Designing a minibinder for an IPExxxVDY family protein

A tryptophan on a helix, about a turn away from a tyrosine, marked the site on this target, an IPExxxVDY family protein from Bacteroidota. Nothing was measured in a laboratory: every structure and outcome was a computed prediction.

Target: MSAKITLDFVAYSDIAVLAVCAPMRDYRFIWHINNDLQYSFAQEPPFSWFHKKLKADYEFALFTCPNHEDIVILSNRNENVLLVPKLATVDFFIVFTDSADPKEVALWKNTLQKIQGVTLITQLQGKQLDDFQTILSDIEAQETERKKAEKQERKGF

Starting binder: MTVEEVIEAYKKKTGIDPAEVFLGQLNYYIKEAIKKHPNATPEEIVDILMEEHPDYFEFMEENQ

A model of the two together, with the target as the first chain:
């Protein structure tokens, strides 16, 4: 799996997303995932996203795990800028791709909900999930365009 | 310099083995610091990181 958000968010209806309200440092939250669920998530280079209303690029933290390419963890915050403004109390998104197993999603939710400092975990449904998938698609499209432009510019084109 | 050299400098300075707590986060911080300070020594990188991320290194000490 690459160190960035992959372009292969398979059919949007097949993903599951846990929205986590946990006002703690990202490394503390990721440590709990690794310790309590036996994973090896690590921070990758952040992804960039152009915010159309603010007319600027912002970087958001990205965490991935070797041998678990189907799970990606994203920060909802870059200081005062939110990836998903309508979900302002959410600090992290856990994205399960590639035909997410409902039992696995439930295990994550129930295990992580018990962590001191986690105030709420919900699974995105309906319009919230659709809106989130639209944002993911936009991130993928922008990353693809950025890489094409960088490649063309380096070649003197 | 390599990430491994900085990890060894950290272990010598602190006595903490980061693999027992959260090596993945430390690796990320080290990679970024090496890019920013290519002429620093591994020991200098450790000092820089501990000054820049005091909460993280307190966390490492708490969970060893």
């Amino acid at each position: 799996m690459s160190a960035k958000i992959t372009l292969d968010f398979v059919a949007y209806s097949d993903i599951a997303v846990l929205a986590v309200c946990a006002p703690m440092r990202d490394y503390r939250f990721i440590w709990h995932i690794n310790n309590d669920l036996q994973y090896s998530f690590a921070q990758e280079p952040p992804f960039s996203w152009f915010h159309k209303k603010l007319k600027a690029d912002y970087e958001f933290a990205l965490f991935t795990c070797p041998n678990h390419e189907d799970i990606v963890i994203l920060s909802n915050r870059n200081e005062n800028v939110l990836l998903v403004p309508k979900l302002a109390t959410v600090d992290f998104f856990i994205v399960f791709t590639d035909s997410a197993d409902p039992k696995e999603v439930a295990l994550w939710k129930n295990t992580l909900q018990k962590i001191q400092g986690v105030t709420l975990i919900t699974q995105l449904q309906g319009k919230q999930l659709d809106d989130f998938q639209t944002i993911l698609s936009d991130i993928e499209a922008q990353e693809t365009e950025r890489k094409k432009a960088e490649k063309q510019e380096r070649k003197g084109f | 310099m390599t990430v491994e050299e900085v990890i060894e400098a950290y272990k010598k300075k602190t006595g903490i083995d980061p693999a027992e707590v959260f090596l993945g986060q430390l690796n990320y911080y080290i990679k970024e610091a090496i890019k920013k300070h290519p002429n620093a020594t591994p020991e200098e990188i450790v000092d820089i990181l501990m000054e820049e991320h005091p909460d993280y290194f307190e966390f490492m000490e708490e969970n060893q």

The 64-residue binder set its second and third helices against the target's helical Tyr27, Arg28 and Trp31 and its loop residues Arg25, Gln43 and Glu44. Each mutant was made from, and compared with, the best binder so far, called the working design.

1. Y29M and Y56E replaced binder Tyr29, which grazed target Tyr27, and Tyr56, which lay against that residue and shared a backbone hydrogen bond with it. The mutant was predicted to lose much of its affinity. It could not be placed reliably on the target, perhaps because a carboxylate was a poor substitute for ring packing.

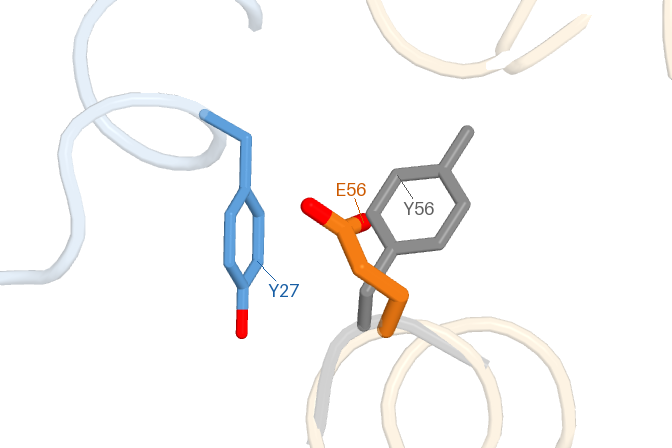
Y56E overlaid on the earlier pose near target Tyr27, with the old side chain gray, the new orange and the target blue. Here and below, any dashes link polar atoms that lie close in one sampled model; a bond that most other predictions lack is treated as absent in the text.

2. F22M, G24Y and D55Q altered three binder residues: Phe22 packed against target Tyr27, Ile30 and Trp31, Gly24 brushed target Ala42, and Asp55 made a salt bridge to target Arg25 and a backbone hydrogen bond to Tyr27. The prediction: a far worse binder. No dependable arrangement emerged, and the lost ring, added bulk or lost charge could each have contributed.

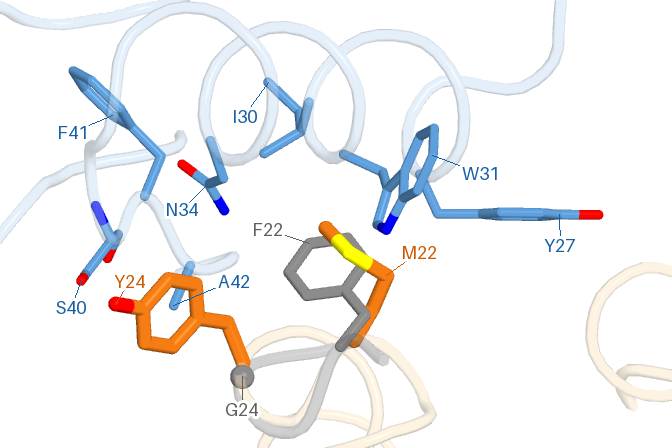
F22M and G24Y on the earlier pose, near target Tyr27, Ile30, Trp31 and Ala42.

3. Q25L and Y28H changed the second helix, where Gln25 touched target Tyr27 and hydrogen-bonded to Gln43, and binder Tyr28 rested on target Gln43 and Glu44. Versus the working design, the mutant was modelled as the weaker binder. Its contacts were uncertain, though leucine's side chain could not have replaced an amide's hydrogen bonding.

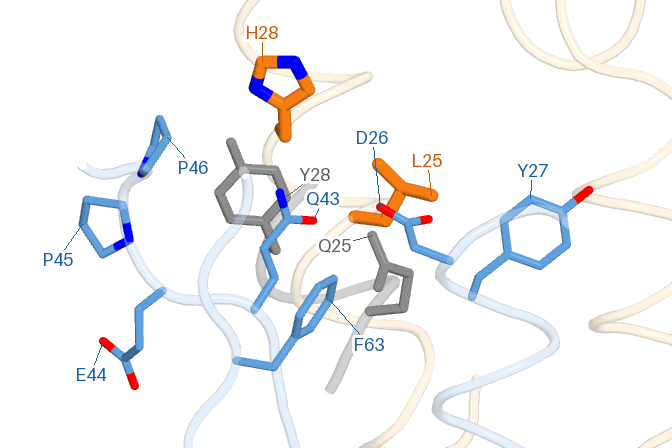
Q25L and Y28H near target Tyr27, Gln43 and Glu44.

4. Q25R, F59W and E62Y replaced Gln25, the partner of target Gln43; Phe59, which lay across target Tyr27, Arg28 and Trp31; and Glu62, salt-bridged to target Arg28. Computed binding strength shrank sharply, leaving the placement unresolved. Adding positive charge and removing an acid plausibly suited this arginine-bearing site poorly.

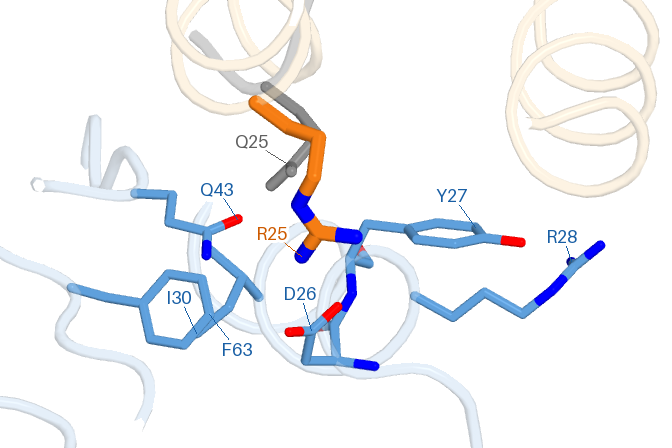
Q25R on the earlier pose, near target Tyr27, Arg28 and Gln43.

5. F22L and F59I exchanged both binder phenylalanines touching target Tyr27 and Trp31. With these mutations, affinity was expected to fall steeply. No convincing complex formed, suggesting that smaller, branched hydrophobic groups could not stand in for one or both flat rings.

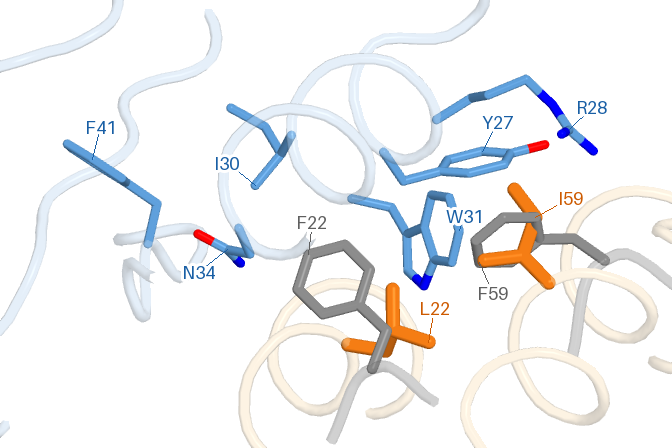
F22L and F59I around target Tyr27, Arg28, Ile30 and Trp31.

6. F22H and G24S replaced Phe22, against target Tyr27, Ile30 and Trp31, and Gly24, beside target Ala42. The pair weakened predicted binding. The new contacts were unclear, but histidine may have been too polar for this hydrophobic patch.

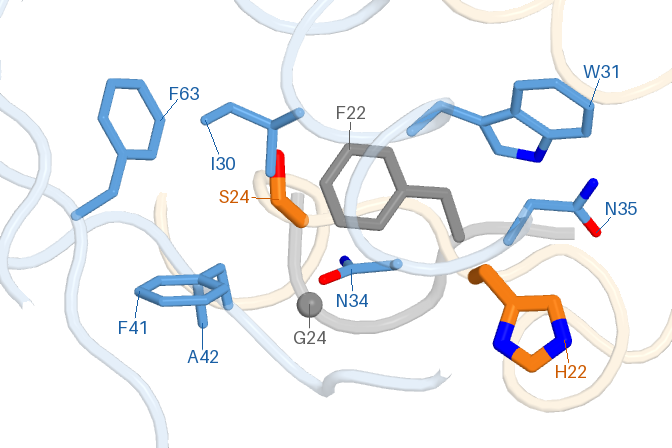
F22H and G24S near target Ile30, Trp31 and Ala42.

7. Y29L and D55S changed Tyr29, at the edge of target Tyr27, and Asp55, paired with target Arg25. The mutant was predicted to lose a great deal of affinity. It found no settled position, possibly because neutral serine could not sustain the salt bridge.

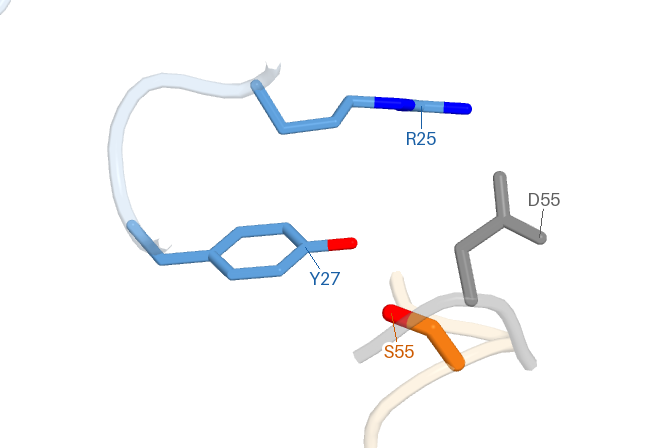
D55S on the earlier pose, beside target Arg25 and Tyr27.

8. V21I and Y56F altered Val21, joined to target Trp31 by a backbone hydrogen bond, and Tyr56, against target Tyr27. The prediction: a far better binder, which became the working design. Binder Ile21 packed against target Trp31, Asn34 and Asn35, while Phe56 kept the tyrosine's contacts. Isoleucine's extra carbon may have improved the fit, though removing the hydroxyl could also have helped. Meanwhile, binder Phe22 lost its packing with target Tyr27 and Ile30, and binder Glu62 its bridge to target Arg28.

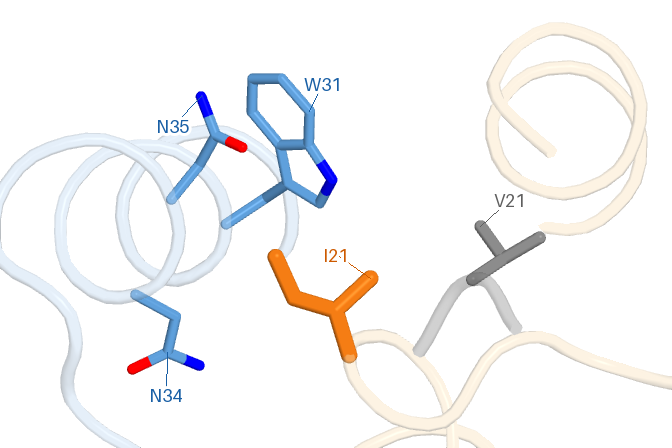
V21I near target Trp31, Asn34 and Asn35, with the old binder overlaid on the new pose.

9. D17E, N27S and F56W changed binder Asp17 in a loop and Asn27 in the second helix, neither in steady contact with the target, and Phe56, against target Tyr27. Versus the working design, this was modelled as the stronger binder, and all three mutations were kept. Trp56 still packed there, without the backbone hydrogen bond, and the other two made no lasting contact. The broader ring may have helped, but its effect was not isolated.

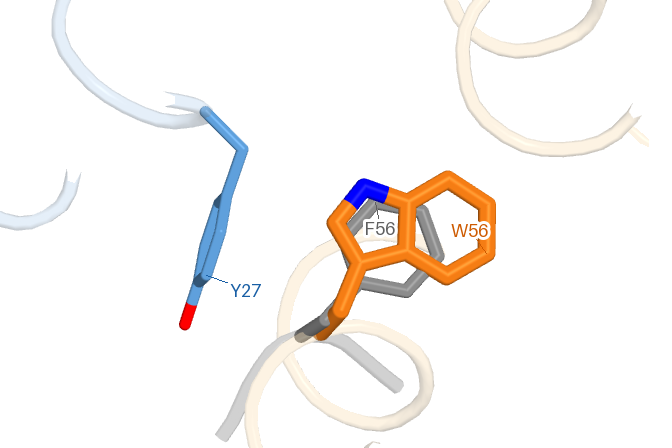
F56W beside target Tyr27.

10. I21H, Y28T and F59M replaced Ile21, on target Trp31, Asn34 and Asn35; Tyr28, on target Gln43 and Glu44; and Phe59, on target Tyr27, Arg28 and Trp31. Computed binding strength shrank greatly. No trustworthy placement remained, plausibly because three packing surfaces were disturbed together.

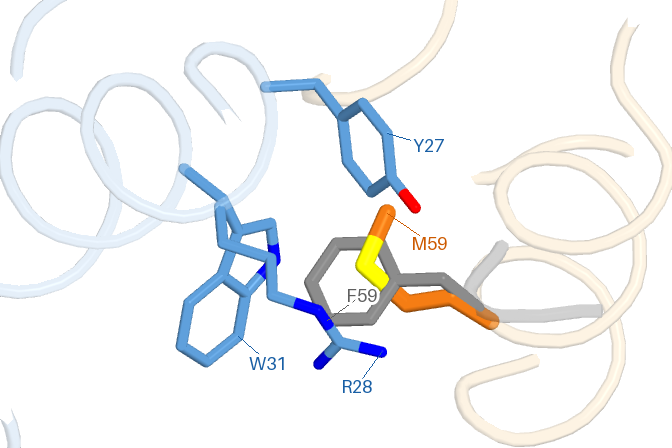
F59M on the earlier pose, near target Tyr27, Arg28 and Trp31.

11. Q25S, Y28L and F59Y changed Gln25 and Tyr28, which met the target's Gln43 loop, and Phe59, beside target Trp31. With these mutations, affinity was expected to fall sharply. The geometry was uncertain, but serine may have been too short to reach the loop, leucine too small to cover it, or the new hydroxyl awkward to bury.

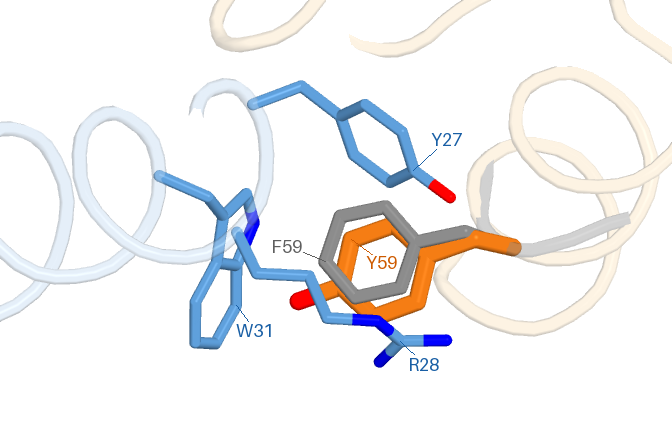
F59Y on the earlier pose, near target Tyr27, Arg28 and Trp31.

12. Y28M and W56E replaced Tyr28, on target Gln43 and Glu44, and Trp56, on target Tyr27. The pair greatly weakened predicted binding, and no reliable contacts emerged. Both mutants carrying Glu56 thus fared badly, consistent with a preference for a ring there, although neither changed that position alone.

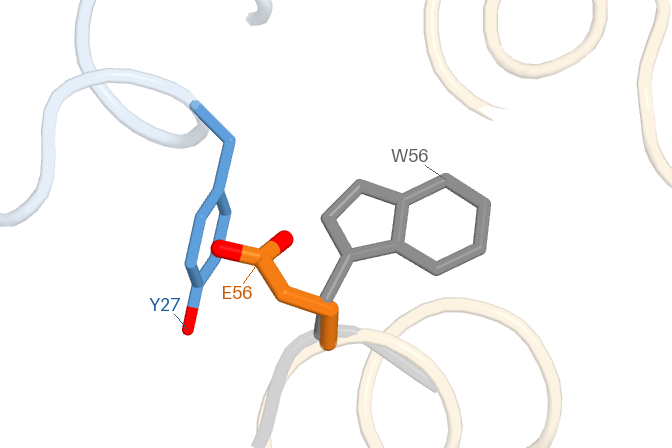
W56E on the earlier pose, beside target Tyr27.

13. Y28R, Y29Q and D55N altered Tyr28 on the target's Gln43 loop, Tyr29 near target Tyr27, and Asp55 opposite target Arg25. The mutant was predicted to lose much of its affinity. Its placement was doubtful. Asparagine kept aspartate's shape without its charge, a possible cause alongside the two lost rings.

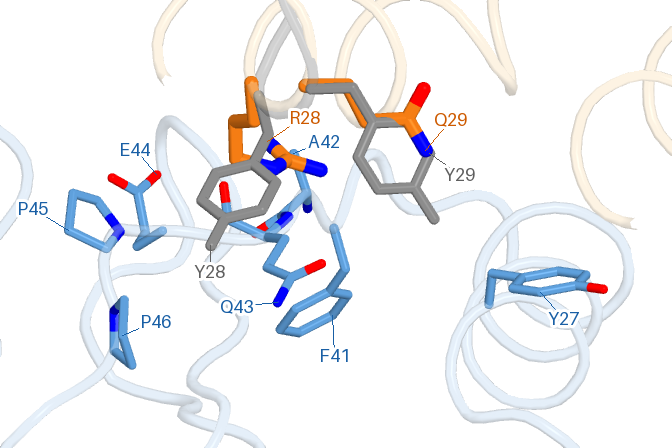
Y28R and Y29Q on the earlier pose, near target Tyr27, Gln43 and Glu44.

14. P18V and P54G replaced prolines in a binder loop and the third helix, neither steadily touching the target. The prediction: a better binder, and both mutations were carried forward. The new residues also lacked steady contacts, but binder Tyr28 now reached target Pro45, and binder Asp55 gained packing and a hydrogen bond with target Tyr27. Removing proline's constraints may have let the backbone settle more closely.

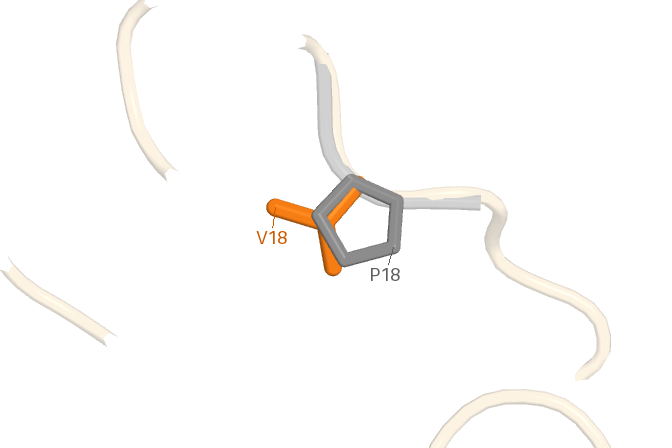
P18V, with no target residue near enough to draw.

15. I21V and Y28H changed Ile21, on target Trp31, Asn34 and Asn35, and Tyr28, on target Gln43, Glu44 and Pro45. Versus the working design, the mutant was modelled as much the weaker binder. Val21 no longer reached target Asn35, and His28 held only target Gln43, through packing and a hydrogen bond. Reduced coverage probably outweighed that bond and renewed packing between binder Gln25 and target Tyr27.

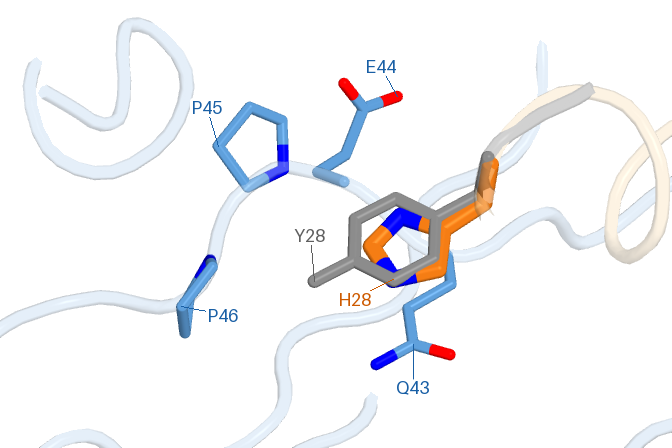
Y28H near target Gln43, Glu44, Pro45 and Pro46.

16. Y29R and D55T replaced Tyr29, which skimmed target Tyr27 and Gln43, and Asp55, which engaged target Arg25 and Tyr27. Computed binding strength shrank drastically, with no clear bound arrangement. As with the other replacements of Asp55, losing the salt bridge was a likely contributor, though a companion mutation clouded the reading.

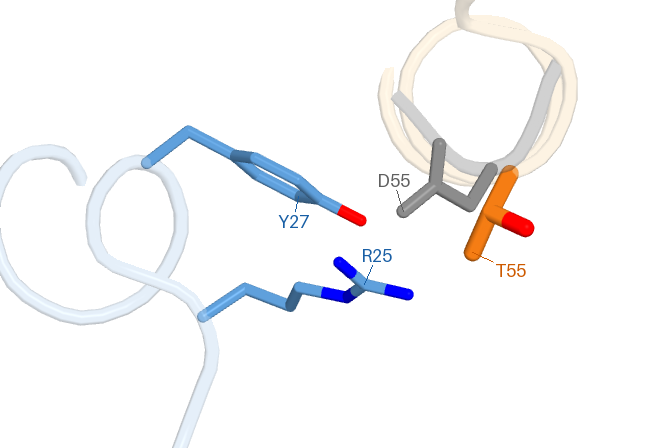
D55T on the earlier pose, beside target Arg25 and Tyr27.

The best design carried D17E, P18V, V21I, N27S, P54G and Y56W. It was predicted to bind far better than the start, through a confidently modelled interface.

Final binder: MTVEEVIEAYKKKTGIEVAEIFLGQLSYYIKEAIKKHPNATPEEIVDILMEEHGDWFEFMEENQ

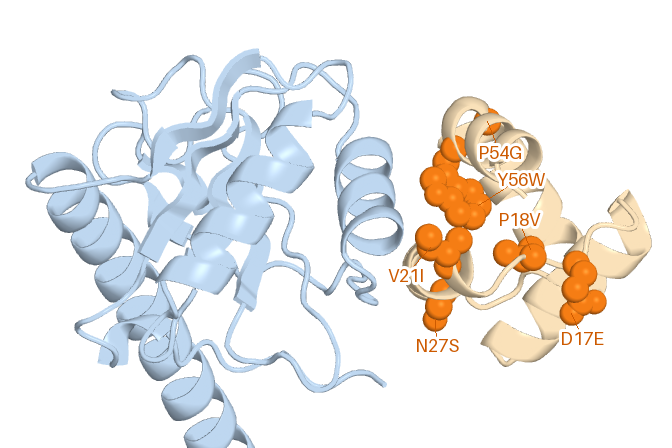
The final complex, with the target pale blue, the binder pale orange and side chains differing from the start as orange spheres.

The predictions favored hydrophobic cover for the target's two rings: binder Ile21, Phe22 and Phe59 around target Trp31, which binder Asn63 also touched, and Phe59 with an aromatic residue at 56, finally tryptophan, against target Tyr27. They favored aspartate at 55 for target Arg25, glutamine at 25 to hydrogen-bond with target Gln43, and tyrosine at 28 to span the target loop from Gln43 to Pro45. Replacing the binder's prolines at 18 and 54 together was also favored. Because mutations always came in groups, each preference remained an inference, but the predictions argued against neutralizing Asp55, placing an acid at 56, or trading the rings at binder positions 22, 28 and 59 for smaller or more polar groups.